Scientist: The target is Group-specific protein, or possibly one domain of it, and the binder is a nanobody. The site spans helices, strands and loop residues, mixing aromatic side chains with lysines.

The target sequence is: MIKVEIDEIEVRRMYLEKLKEKMKEVESELVFWDSKELMRRTCMCWNTIQDKFFFDPRFPKFKVGGKWYFPTKETREFLIEWLYEQPRY

The starting nanobody is: EVQLVESGGGLVQPGGSLTLSCAASGFTIDDDMSAWYRQAPGKKRELVAGIIDDGNIVYMDSVKGRFTISRDNAKNSVYLQMNSLRAEDTAVYYCATFDSGAGPNGMVWGQGTLVTVSS

How are changes judged?

Colleague: Structures and outcomes alike come from computation, with nothing measured at the bench. Each round changes the binder and compares it with the incumbent, the best design so far. Numbering runs sequentially along each chain, without an antibody scheme, and residues are the binder's unless marked as the target's.

Scientist: What happens with Asp53 to Leu in CDR2 and Phe98 to Gln in CDR3?

Colleague: The pair scores below the start, which remains the incumbent. Asp53 forms a salt bridge with target Lys63 and a hydrogen bond to target Trp68, neither possible for a leucine side chain. Phe98 lies against target Lys61, Phe62, Lys63 and Trp68. The variant cannot be placed reliably, so its contacts are unknown.

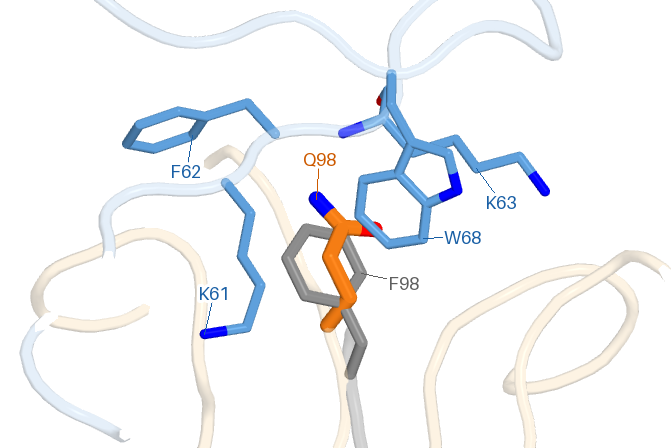
Phe98 to Gln, with the old side chain gray, the new one orange, and target Lys61, Phe62, Lys63 and Trp68 blue. Only one of the repeated predictions is pictured each time, with dashes for its possible hydrogen bonds; some don't hold up in repeat predictions, and the text doesn't count them.

Scientist: And Ile52 to Gln with Asn56 to Leu, both in CDR2?

Colleague: Predicted binding is much weaker. Ile52 nestles among target Trp46, Gln50, Phe54 and Phe55, while Asn56 only grazes target Gln50. No dependable structure emerges, but a polar amide plausibly suits that aromatic patch poorly.

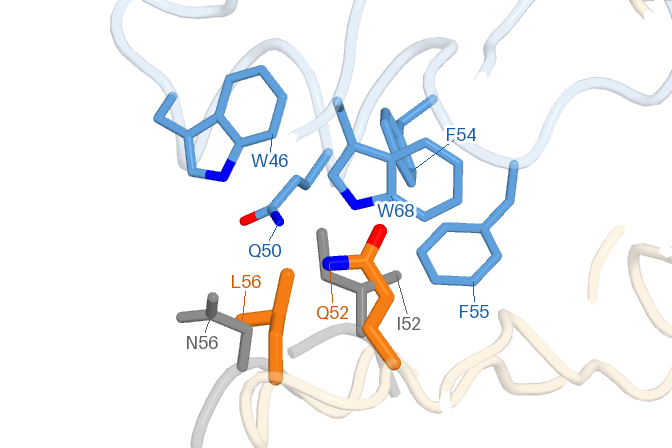
Ile52 to Gln and Asn56 to Leu, near target Trp46, Gln50, Phe54 and Phe55.

Scientist: What about Met33 to Tyr in CDR1, with Asn56 to Ser?

Colleague: That is predicted to be deleterious. Flexible Met33 fits against target Phe54, Phe55, Lys61 and Trp68. A rigid ring may crowd them, though the new arrangement is uncertain and the serine could contribute.

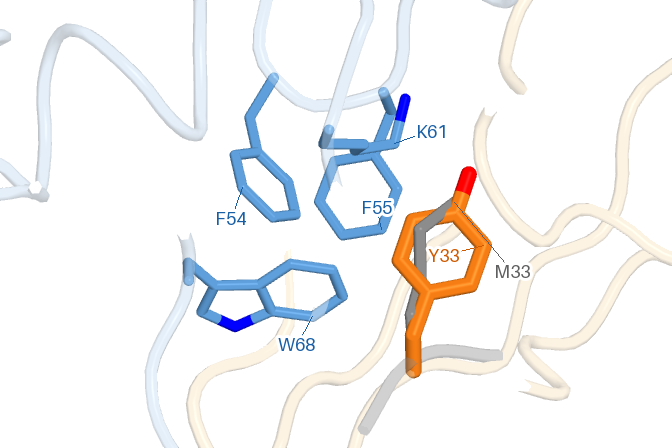
Met33 to Tyr, among target Phe54, Phe55, Lys61 and Trp68.

Scientist: How do Gly50 to Ala and Ile51 to Leu fare in CDR2?

Colleague: They score far below the incumbent. Both original residues merely brush target Phe55, and the variant's placement is unresolved, so contacts don't explain the drop. Perhaps position 50 has no room for a side chain.

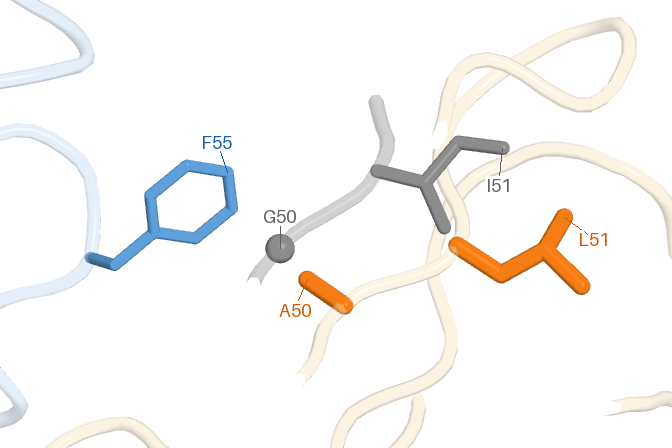
Gly50 to Ala and Ile51 to Leu, beside target Phe55.

Scientist: Ile51 to Val with Asp53 to Pro?

Colleague: Predicted binding is weaker, with no trustworthy model of the complex. Proline cannot reproduce the aspartate's bonds to target Lys63 and Trp68, and it may also distort CDR2.

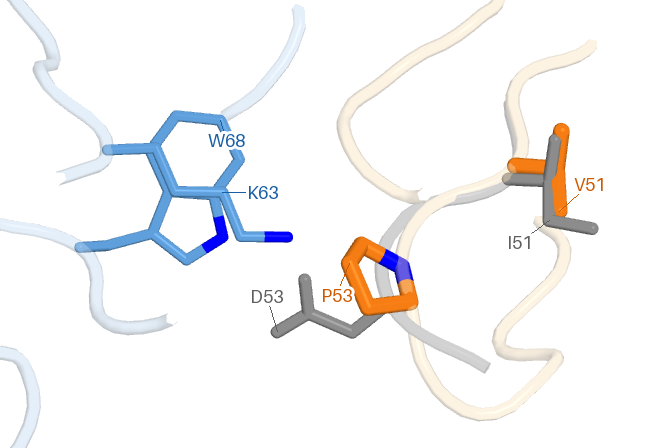
Asp53 to Pro and Ile51 to Val, with target Lys63 and Trp68.

Scientist: Suppose we take Ile52 to Leu and Asp53 to Ile.

Colleague: That is predicted to be strongly deleterious. Leucine reshapes the side chain facing target Phe54 and Phe55, while isoleucine removes the charge paired with target Lys63. Either might matter, and the resulting contacts are unclear.

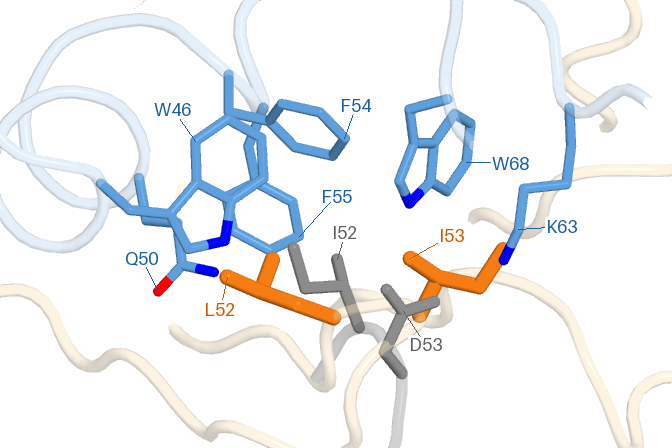
Ile52 to Leu and Asp53 to Ile, overlaid on the earlier pose by target Phe54, Phe55, Lys63 and Trp68.

Scientist: Where does Met33 to Phe land, together with Val58 to Met in CDR2?

Colleague: It scores below the incumbent. Met33 and Val58 both touch target Phe55, and both replacements are larger. How the variant docks is uncertain, but a second losing design with a ring at position 33 suggests that space there is limited.

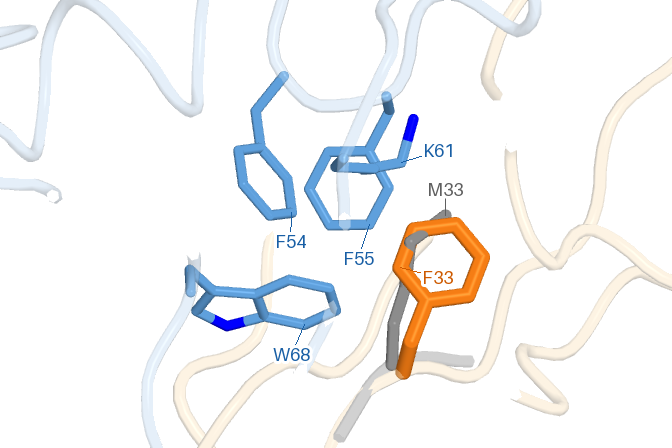
Met33 to Phe, among target Phe54, Phe55, Lys61 and Trp68.

Scientist: What of Ile52 to Glu with Val58 to Tyr?

Colleague: The variant scores far below the start and has no well-defined placement. Ile52 and Val58 both rest against target Gln50 and Phe55. Burying a charge there is probably costly, and tyrosine may be too large for the valine's space.

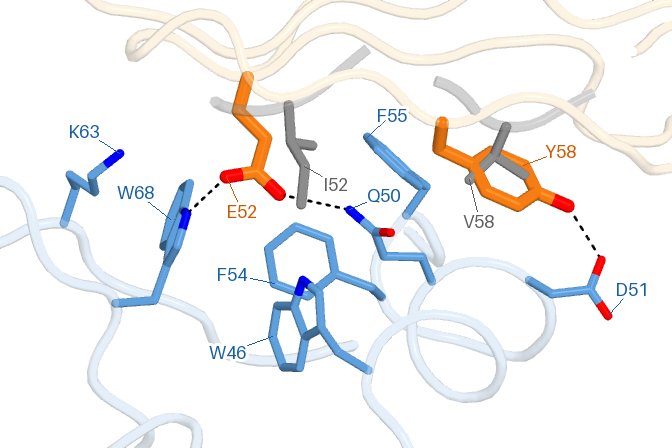
Ile52 to Glu and Val58 to Tyr, near target Trp46, Gln50, Asp51, Phe54 and Phe55.

Scientist: How about Asp53 to Tyr and Phe98 to Met?

Colleague: Predicted binding is far weaker. Asp53 and Phe98 each engage target Lys63 and Trp68, so these changes take a negative charge and a flat ring from positions facing the same patch. That may be the cost, though there is no reliable complex to confirm it.

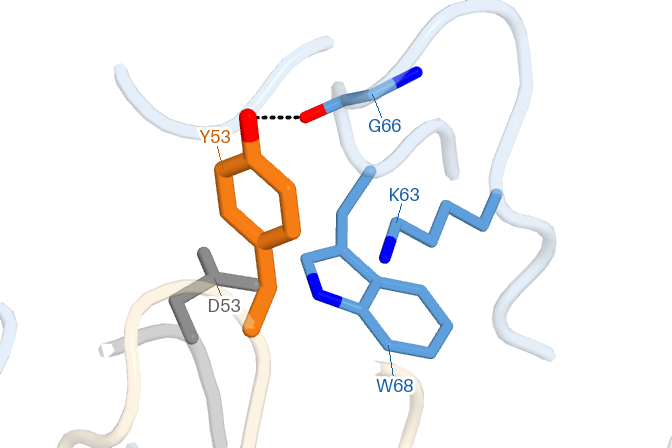
Asp53 to Tyr, with target Lys63, Gly66 and Trp68.

Scientist: And Gly50 to Asp with Asn56 to Asp?

Colleague: Together they are predicted to be highly deleterious. Gly50 sits just within reach of target Phe55, where a carboxylate could be both cramped and cut off from water. Asn56 has only its glancing contact with target Gln50 to lose. The new geometry is undetermined, so the blame cannot be divided.

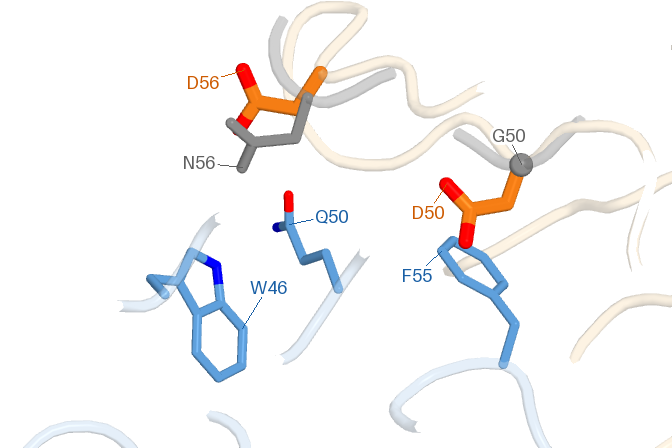
Asn56 to Asp and Gly50 to Asp, superimposed on the earlier pose near target Trp46, Gln50 and Phe55.

Scientist: What comes of Asp32 to Ile in CDR1, plus Phe98 to Ile?

Colleague: This round scores far below the incumbent, still the starting design. Asp32 leans on target Lys63 and Trp68 and forms a salt bridge with that lysine. Isoleucine cannot supply the charge, and at position 98 its branched shape may be a poor substitute for a ring. The variant's own contacts remain unknown.

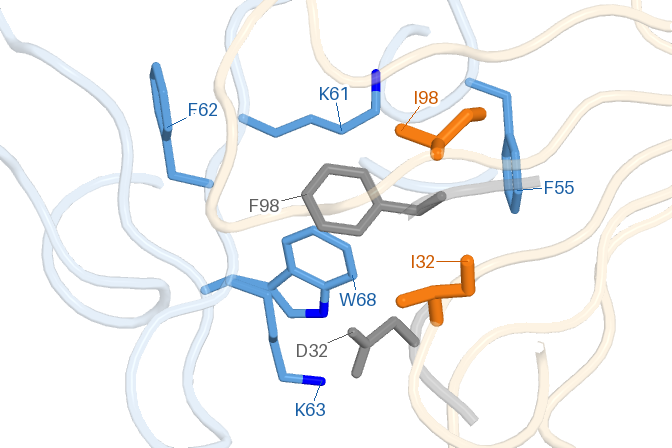
Phe98 to Ile and Asp32 to Ile, laid over the earlier pose beside target Lys61, Phe62, Lys63 and Trp68.

Scientist: What about Asn105 to Trp and Met107 to Trp in CDR3?

Colleague: Predicted binding is stronger, and this design becomes the incumbent. Asn105 only skims target Pro60 and Lys61, and Met107 hardly reaches that lysine. Trp105 lies against target Arg58, Pro60 and Glu74 and hydrogen bonds to the arginine's backbone, while Trp107 covers target Phe55 and Pro57. Broad rings stack well on prolines, which probably helps, though neither change is tested alone.

Elsewhere, Asp32 loses its contacts with target Lys63 and Trp68, salt bridge included. Asp31 and Ser100 gain hydrogen bonds with that lysine, and Asp53 settles against it.

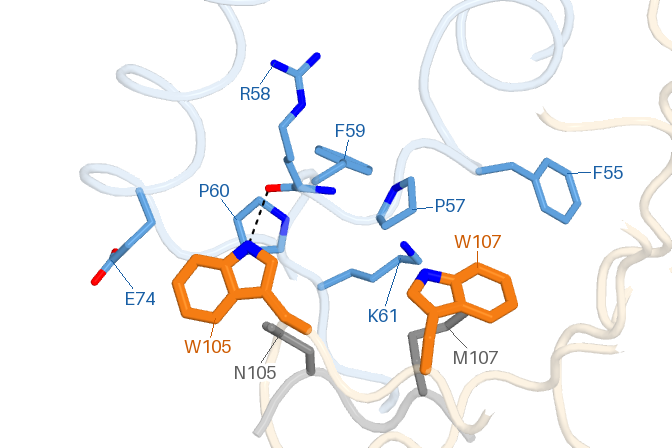
Asn105 to Trp and Met107 to Trp, along target Phe55, Pro57, Arg58, Pro60 and Glu74.

Scientist: How do Asp32 to Lys and Met33 to Ala do?

Colleague: They score above the incumbent, and both are carried forward. Position 32 has no stable target contact before or after. Ala33 touches only target Phe54, giving up the methionine's contacts with target Phe55, Lys61 and Trp68. Val58 gains contact with target Asp51, while Ser100 stops packing against target Lys63. These contacts don't readily explain the gain. Relief of crowding would fit the earlier results with rings at position 33, but the lysine may contribute.

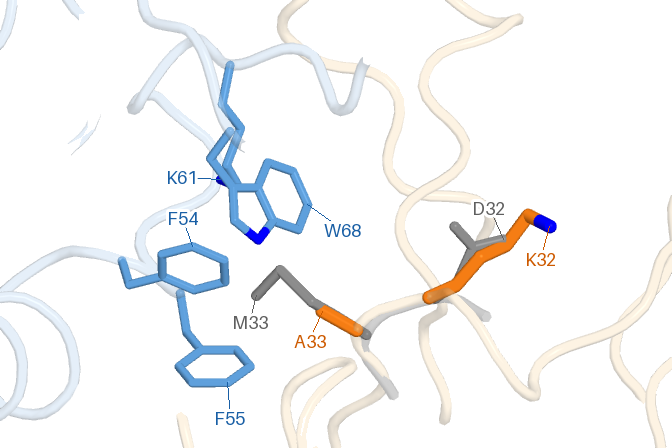
Met33 to Ala and Asp32 to Lys, near target Phe54, Phe55, Lys61 and Trp68.

Scientist: Ser34 to Trp in CDR1, with Gly50 to Ile?

Colleague: Predicted binding is much weaker, so the incumbent stands. Both small residues make only faint contact with target Phe55, and the variant finds no convincing position on the target. The added bulk may disturb the nanobody itself or the space around that phenylalanine. Alanine, aspartate and isoleucine at position 50 all accompany large losses.

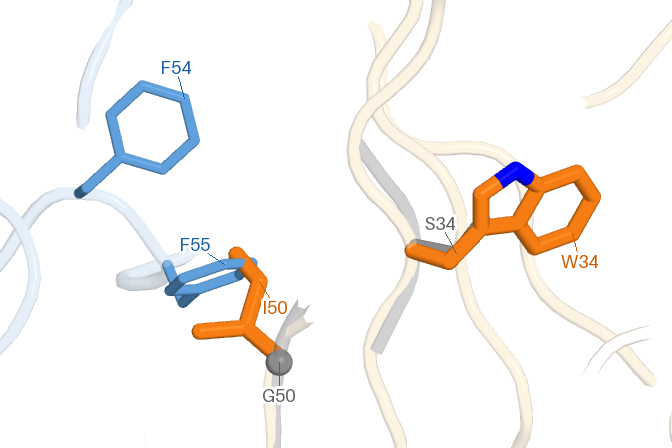
Gly50 to Ile and Ser34 to Trp, overlaid on the earlier pose beside target Phe54 and Phe55.

Scientist: What happens with Ile51 to Val, Ile52 to Leu, Phe98 to Tyr and Ser100 to Thr?

Colleague: The set is predicted to be deleterious and is dropped. Val51 still just brushes target Phe55, and Leu52 meets target Gln50, Phe54 and Phe55 as isoleucine does. In CDR3, Tyr98 stays against target Lys61 and Trp68 and adds a hydrogen bond to that lysine's backbone. Thr100 keeps the bond to the backbone of target Lys63 and also reaches target Phe62. With contacts kept or added, the loss is unexplained.

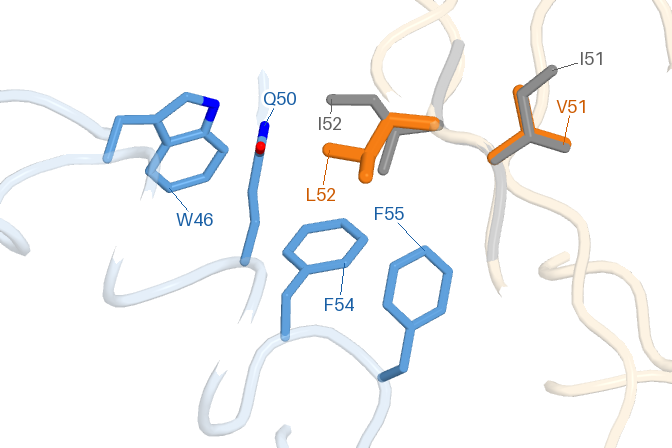
Ile52 to Leu and Ile51 to Val, with target Trp46, Gln50, Phe54 and Phe55.

Scientist: And Asp54 to Glu and Gly55 to Glu in CDR2, with Phe98 to His and Ala102 to Leu in CDR3?

Colleague: That combination is predicted to be beneficial, giving a new incumbent. Positions 54, 55 and 102 make no lasting target contact in either form. His98 leaves target Trp68, remains against target Lys61 and hydrogen bonds to its backbone. Tyrosine makes such a bond in a losing design, so the bond alone guarantees nothing.

Meanwhile, Asp53 lets go of target Lys63 and Trp68, and Asp31 takes over the salt bridge. Ala33 now touches target Trp68, and Asn56 rests on target Gln50. The benefit may lie in this rearrangement, and no single change can take the credit.

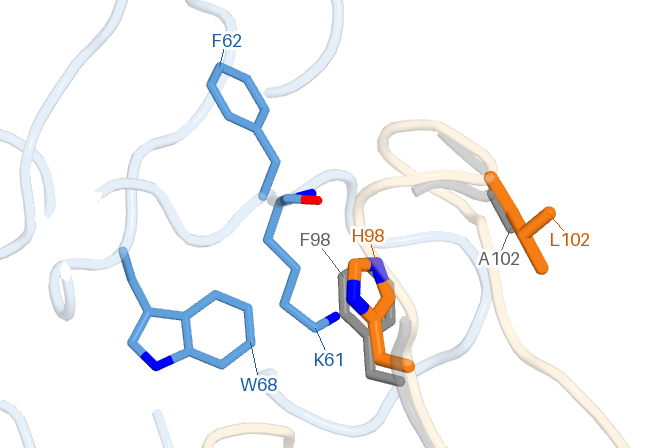
Phe98 to His and Ala102 to Leu, with target Lys61, Phe62 and Trp68.

Scientist: What do Asn56 to Glu and His98 to Glu give?

Colleague: They score far below the incumbent. Glu56 retains a hydrogen bond to target Gln50 but loses the asparagine's close packing. Glu98 touches target Trp68 instead of Lys61, forfeiting the backbone bond, and Trp107 comes off target Phe55. Despite the nearby target lysines, Glu98 forms no salt bridge, which suggests that opposite charge is of little use without the geometry to match.

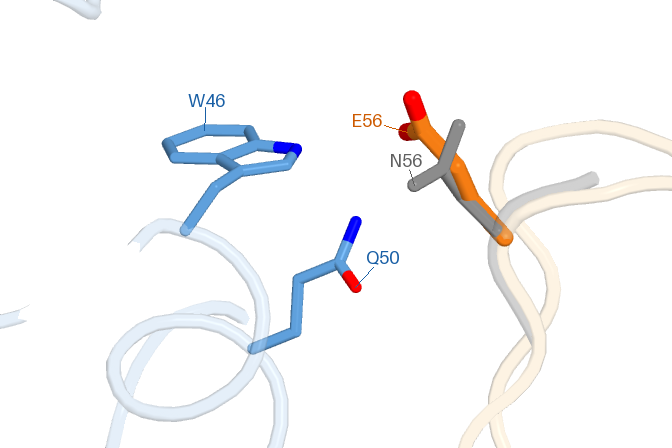
Asn56 to Glu, beside target Trp46 and Gln50.

Scientist: How about His98 to Phe with Trp105 to Ser?

Colleague: Predicted binding is far weaker, and neither change is kept. Phe98 regains target Trp68 but loses the bond to the backbone of target Lys61. Ser105 merely grazes target Pro57, leaving behind the tryptophan's contacts with target Arg58, Pro60 and Glu74. Since Phe98 appears in earlier incumbents, the missing tryptophan is the likelier main cause.

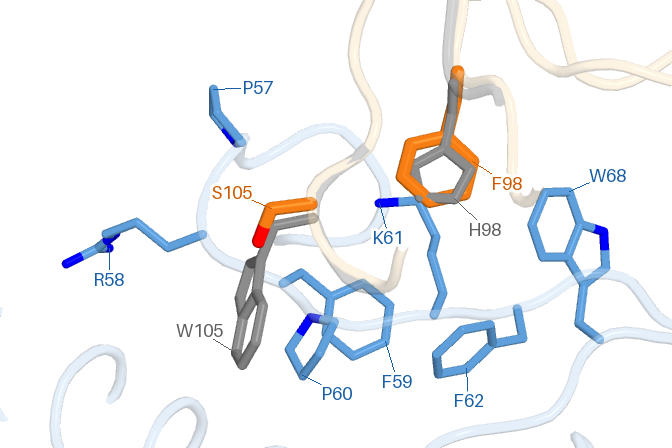
Trp105 to Ser and His98 to Phe, near target Pro57, Arg58, Pro60, Lys61 and Trp68.

Scientist: Which design is best overall?

Colleague: The incumbent from round sixteen, which scores far above the start and has a confidently predicted interface. It carries Lys32, Ala33, Glu54, Glu55, His98, Leu102, Trp105 and Trp107.

Its sequence is: EVQLVESGGGLVQPGGSLTLSCAASGFTIDDKASAWYRQAPGKKRELVAGIIDEENIVYMDSVKGRFTISRDNAKNSVYLQMNSLRAEDTAVYYCATHDSGLGPWGWVWGQGTLVTVSS

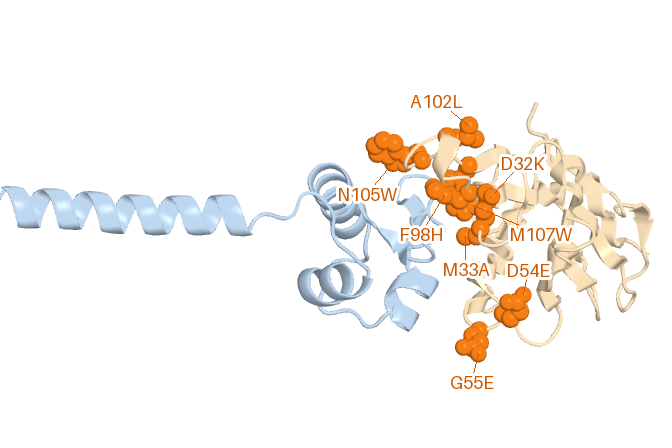
The whole final complex, with the target pale blue, the binder pale orange, and side chains that differ from the start as orange spheres.

Scientist: So what does this target want from a binder?

Colleague: The predictions favor a hydrophobic surround for target Phe55, supplied by Ala35, Leu47, Ile52, Val58 and Trp107, with Tyr37 hydrogen bonding to its backbone. They favor large aromatics at positions 105, 107 and 109 over target Pro57 and Pro60. Along the target's exposed backbone, Trp105 bonds to target Arg58, His98 and Pro104 to target Lys61, and Ser100 to target Lys63. Asn56 partners target Gln50, and an aspartate, here Asp31, pairs with target Lys63.

They also favor keeping Ala33 and Gly50 small. They disfavor rings at 33, replacing Ile52 even with leucine, enlarging Val58, non-aromatic side chains at 98 and shrinking Trp105. Because every round combines changes, each of these preferences is an inference.